Interface mutations in a minibinder against dynein light chain

The starting design was a 64-residue minibinder that set two helices and their connecting loop against a largely helical face of dynein light chain from Macrostomum lignano. All structures and effects on binding described here were computed, not measured in a laboratory.

Target sequence: MDFLTAYEAIDTDFSGEITSEELEAYCRKHNYEDKFVEKWLRLFDHDNSGTITIEEFCETLGLVPKQEYMEKVQINREKSSGVMDGVKIITEDPDMTDELKEEIVQLARTAQEQFENERDIARYMKSELDAKFDRAWHVIVGRFQYGSFCTHEVGRLFHFYVVRNAILVWKTPDY

Starting design: PSRMERREEAQRRRLFRIADQLNELIEAPPGFFPPEERRAALRRMAARLPPRFRKEFERRFLNQ

On the binder's first helix, Ile18, Leu22 and Leu25 lay against target Leu43, Phe3 and Phe36, respectively, while Glu24 paired with target Arg42. In the loop, binder Phe32 and Phe33 sat among the target's aromatic rings. Binder Arg14 and Arg48 formed salt bridges with target Glu59, and binder Arg44 hydrogen-bonded to the backbone of target Leu61 and Gly62. Each design below was made by mutating the parent, the best binder up to that point, and was compared with it.

(1) With lysine in place of Ile18 and asparagine in place of Phe32, expected binding was about unchanged. Lys18 still rested on target Leu43 and Thr60 and added a hydrogen bond to target His46. Asn32 lost the ring's contacts, but binder Pro30 moved against target Met1 and Ala6, perhaps compensating. Neither mutation was kept.

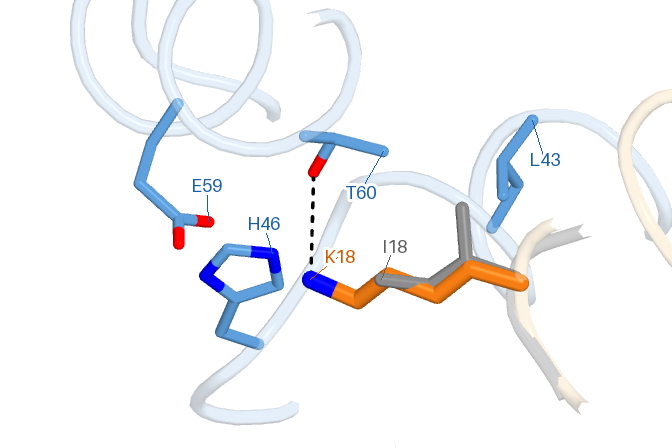
Lysine (orange) in place of Ile18 (gray), with target Leu43, His46, Glu59 and Thr60 (blue). Dashes in these pictures mark polar contacts in a single prediction; only those that persist from model to model count as bonds in the text.

(2) Arginine in place of Glu27 was expected to make little difference and was not kept. Neither side chain held a steady contact with the target, which probably explains why the charge reversal was tolerated.

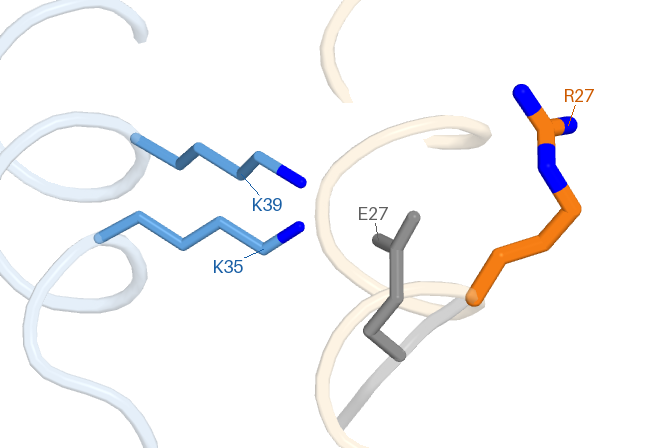
Arginine in place of Glu27, with target Lys35 and Lys39.

(3) Threonine in place of Ile18 left predicted binding much the same. The smaller side chain only grazed target Leu43 and Thr60, and both salt bridges to target Glu59 disappeared. The contacts did not explain why this cost so little. The parent stayed.

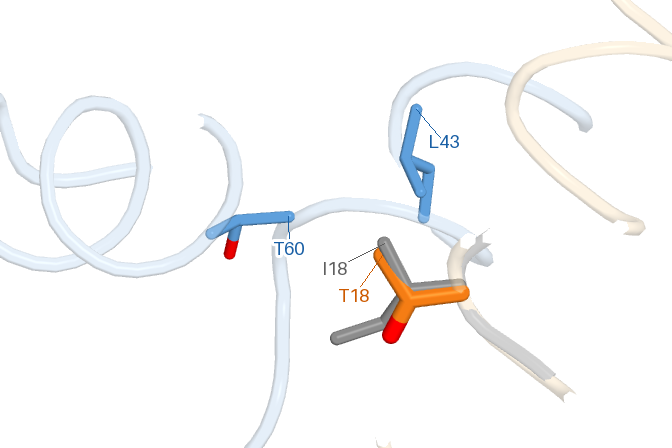
Threonine in place of Ile18, with target Leu43 and Thr60.

(4) The design with tryptophan in place of Gly31 and lysine in place of Glu37 was expected to be a weaker binder and was dropped. In the parent, Gly31 shared a backbone hydrogen bond with target Met1, and Glu37 lay against target Asp2 and Phe3. The design could not be placed reliably, and neither mutation could be singled out.

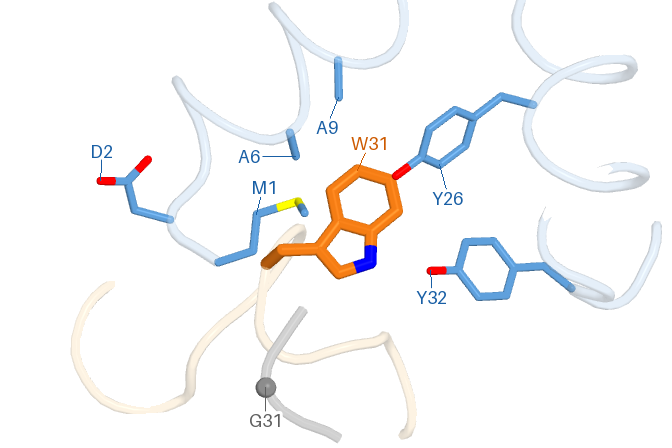
Tryptophan in place of Gly31, overlaid on the parent's pose, with target Met1, Asp2, Ala6 and Tyr26.

(5) Asparagine in place of Glu37 was expected to give a weaker binder and was not kept. It removed a negative charge near target Asp2, yet the binding position became uncertain. Glutamate's fit against target Asp2 and Phe3 may have outweighed the repulsion.

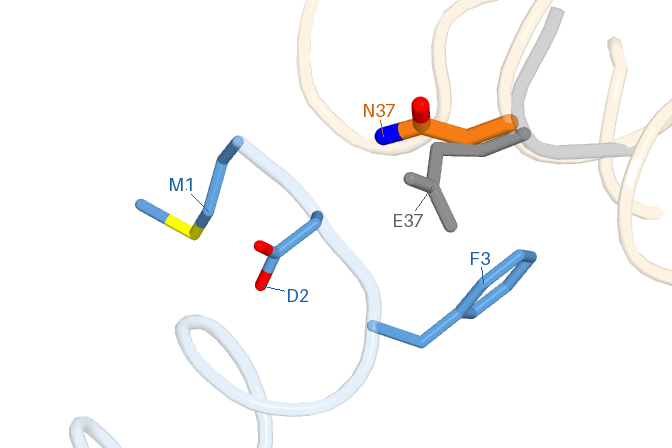
Asparagine in place of Glu37, with target Met1, Asp2 and Phe3.

(6) With tyrosine in place of Gln21 and glutamate in place of Arg44, a weaker binder was expected, and the parent stood. No dependable pose emerged. Gln21 had touched target Arg42 and Leu43, and glutamate cannot donate the hydrogen bonds Arg44 had made to the target backbone, so either mutation could have contributed.

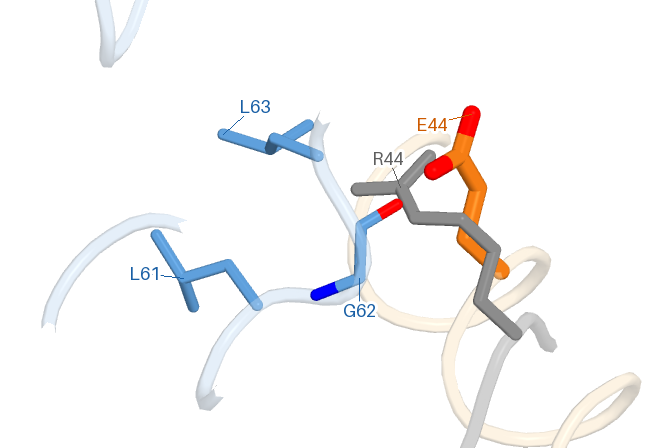
Glutamate in place of Arg44, with target Leu61, Gly62 and Leu63.

(7) Leucine in place of Glu27 and methionine in place of Phe32 yielded similar predicted binding and were set aside. Leu27 made no lasting contact. Met32 lost target Met1 and Ala6 but lay against target Tyr26, Tyr32, Phe36 and Trp40, suggesting that a flexible nonpolar chain could stand in for the ring.

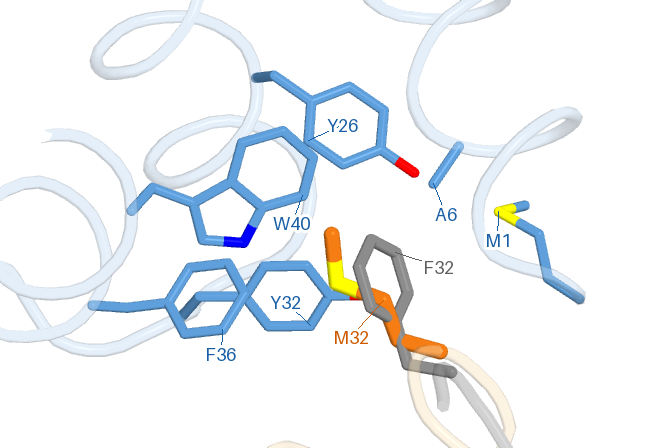
Methionine in place of Phe32, with target Tyr26, Tyr32, Phe36 and Trp40.

(8) The design with histidine in place of Phe32 was expected to bind about as well as the parent, which was retained. His32 gave up target Ala6 and Phe36 but hydrogen-bonded to target Tyr26 and Tyr32, apparently an even trade.

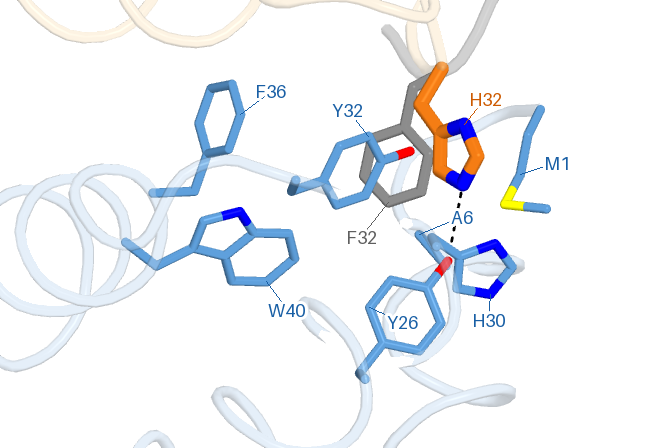
Histidine in place of Phe32, with target Met1, Tyr26, Tyr32 and Phe36.

(9) With tyrosine in place of Phe32 and leucine in place of Pro34, the design was expected to be a stronger binder and became the parent. Both new residues formed backbone hydrogen bonds with target Met1. Leucine, which has the backbone NH that proline lacks, also nestled against that methionine, and the tyrosine hydrogen-bonded to target Tyr26. Firmer anchoring of the loop was a plausible reason, though the two mutations were not separated.

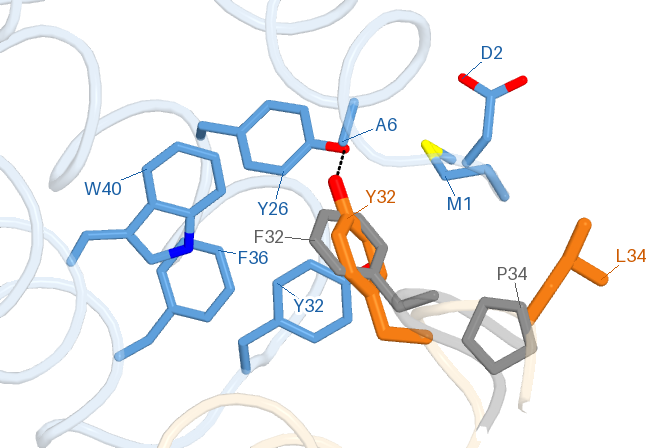
Tyrosine in place of Phe32 and leucine in place of Pro34, with target Met1, Ala6 and Tyr26.

(10) Methionine in place of Ile26 and phenylalanine in place of binder Tyr32 were expected to make a much stronger binder, and both were carried forward. Phe32 lost the hydrogen bond to target Tyr26 but regained target Phe36, and binder Phe33 again met target Trp40. Met26 only brushed target Phe3, where isoleucine had packed. These modest shifts did not explain so large a gain.

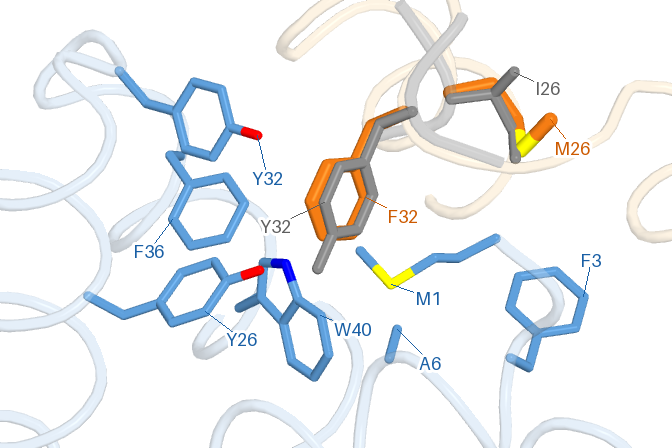
Phenylalanine in place of binder Tyr32 and methionine in place of Ile26, with target Phe3, Tyr26, Phe36 and Trp40.

(11) With isoleucine in place of Arg44 and methionine in place of Arg48, a much weaker binder was expected, and both were discarded. Hydrogen bonds to the backbone of target Glu59, Leu61 and Gly62 vanished, as did the salt bridge from binder Arg14. This patch probably needed long hydrogen-bond donors.

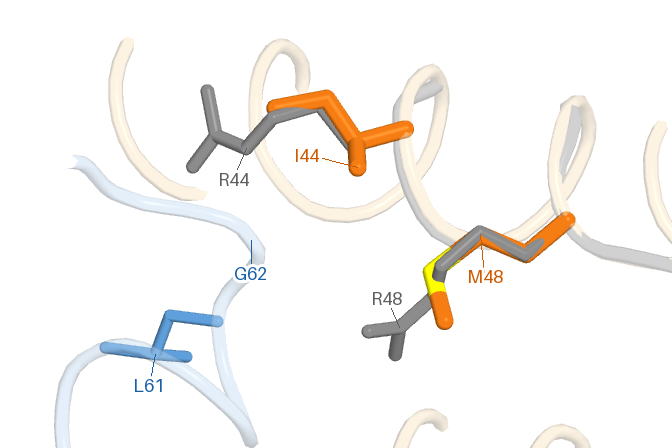
Isoleucine in place of Arg44 and methionine in place of Arg48, with target Leu61 and Gly62 and the parent overlaid on the new pose.

(12) Tyrosine in place of Phe32 left expected binding about level and was not kept. It preserved the ring's contacts and added a hydrogen bond to target Tyr26. With the two rings nearly interchangeable here, Met26 was the likely source of the gain in design 10 and, less directly, Leu34 of that in design 9.

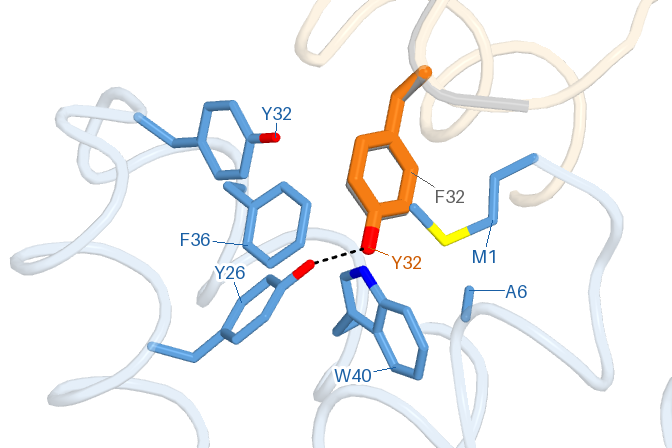
Tyrosine in place of Phe32, with target Met1, Tyr26, Tyr32 and Phe36.

(13) Glutamine in place of Pro29 was expected to produce a stronger binder, which became the parent. Like proline, Gln29 lay against target Tyr32 and Phe36, while binder Ala28 and Phe33 gained contact with that phenylalanine. Releasing proline's backbone constraint may have let the loop settle closer.

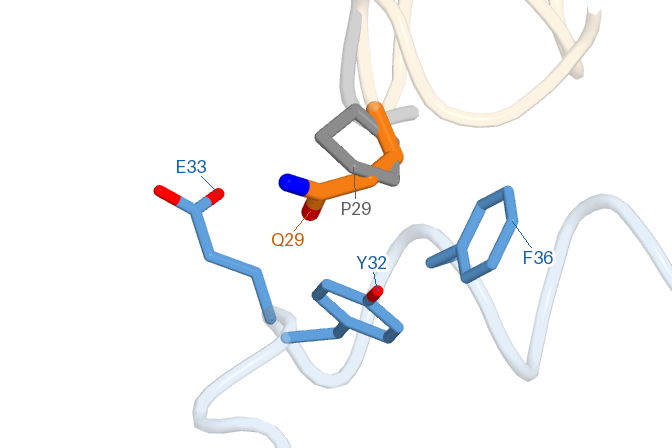
Glutamine in place of Pro29, with target Tyr32, Glu33 and Phe36.

(14) With glycine in place of Gln29 and asparagine in place of Phe53, predicted binding hardly moved, and the parent remained. Gly29 lost most of the contact with target Tyr32 and Phe36, but the backbone of binder Pro30 and Phe32 hydrogen-bonded to that tyrosine, possibly offsetting the loss. Position 53 had no steady contact before or after.

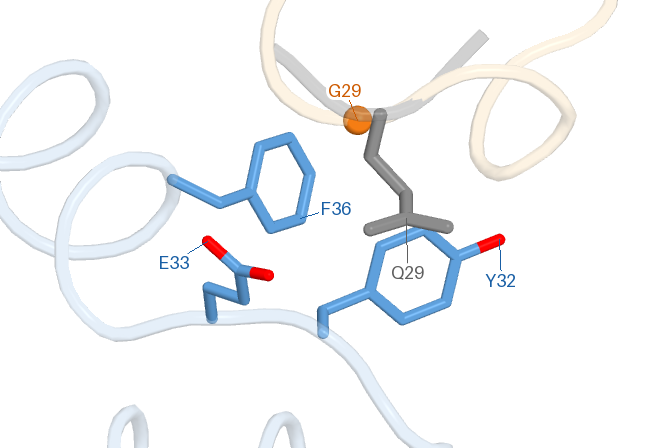
Glycine in place of Gln29, with target Tyr32, Glu33 and Phe36.

(15) The design with isoleucine in place of Leu25 and glutamate in place of Arg44 was expected to be a much weaker binder and was dropped. Ile25 no longer reached target Phe44, and Glu44 lost the hydrogen bonds to target Leu61 and Gly62. A poorer nonpolar fit, a negative charge near backbone carbonyls, or both could have been responsible.

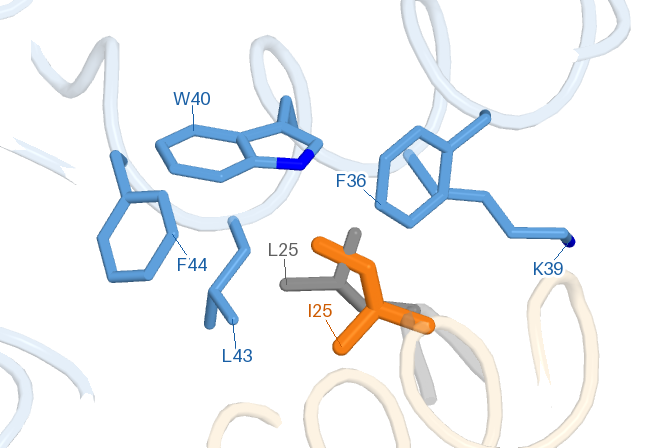
Isoleucine in place of Leu25, with target Phe36, Lys39, Trp40 and Phe44.

(16) Valine in place of Leu22 and methionine in place of Leu25 were expected to give a weaker binder and were not kept. The shorter Val22 lost target Phe3 and Leu61, while Met25 exchanged target Phe44 for Leu43. The pair of leucines seemed to fill this nonpolar surface better.

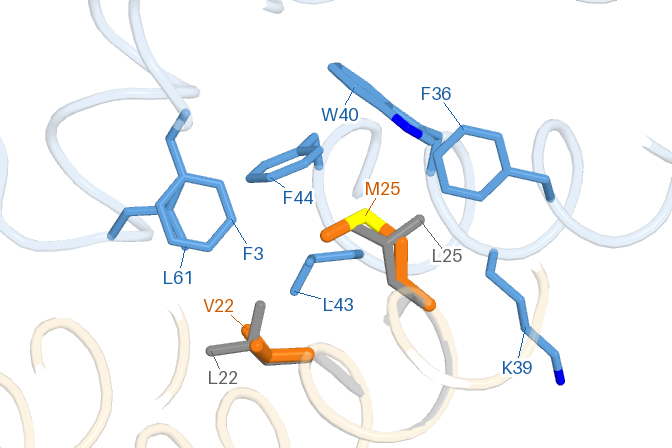
Methionine in place of Leu25 and valine in place of Leu22, with target Phe3, Leu43, Phe44 and Leu61.

(17) With isoleucine in place of Arg14 and alanine in place of Leu25, a much weaker binder was expected, and the parent was retained. The pose was too uncertain to interpret. Isoleucine could not form the salt bridge to target Glu59, and alanine was presumably too small to span target Phe36, Trp40 and Phe44, so both may have mattered.

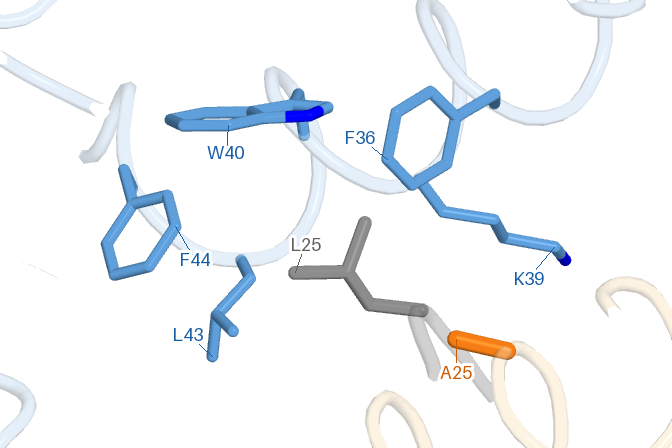
Alanine in place of Leu25, overlaid on the parent's pose, with target Phe36, Trp40 and Phe44.

The best overall was design 13, expected to be a much stronger binder than the starting design. It carried methionine in place of Ile26, glutamine in place of Pro29 and leucine in place of Pro34.

Final design: PSRMERREEAQRRRLFRIADQLNELMEAQPGFFLPEERRAALRRMAARLPPRFRKEFERRFLNQ

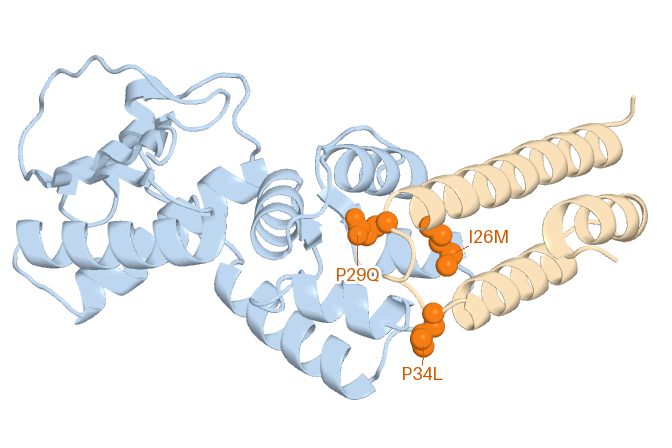
The final complex, with the target pale blue, the binder pale orange and side chains that differ from the start as orange spheres.

Against this target, the predictions favored a nonpolar core, with binder Leu22 and Leu25 covering target Phe3, Phe36, Trp40, Leu43, Phe44 and Leu61, and binder Phe33 alongside. They favored methionine at binder position 26, for reasons the contacts left unclear, and a loop with glutamine at 29 and leucine at 34, its backbone bonded to target Met1. At the edges, the preferred design kept Arg14 and Arg48 facing target Glu59, Arg44 donating hydrogen bonds to the target backbone, and Glu24 paired with target Lys39 and Arg42.

Binder positions 18 and 27 were tolerant, and position 32 accepted several rings or methionine. The predictions argued against asparagine in place of binder Glu37 and, on the evidence of paired mutations only, against replacing the three interface arginines or shortening or reshaping the two core leucines.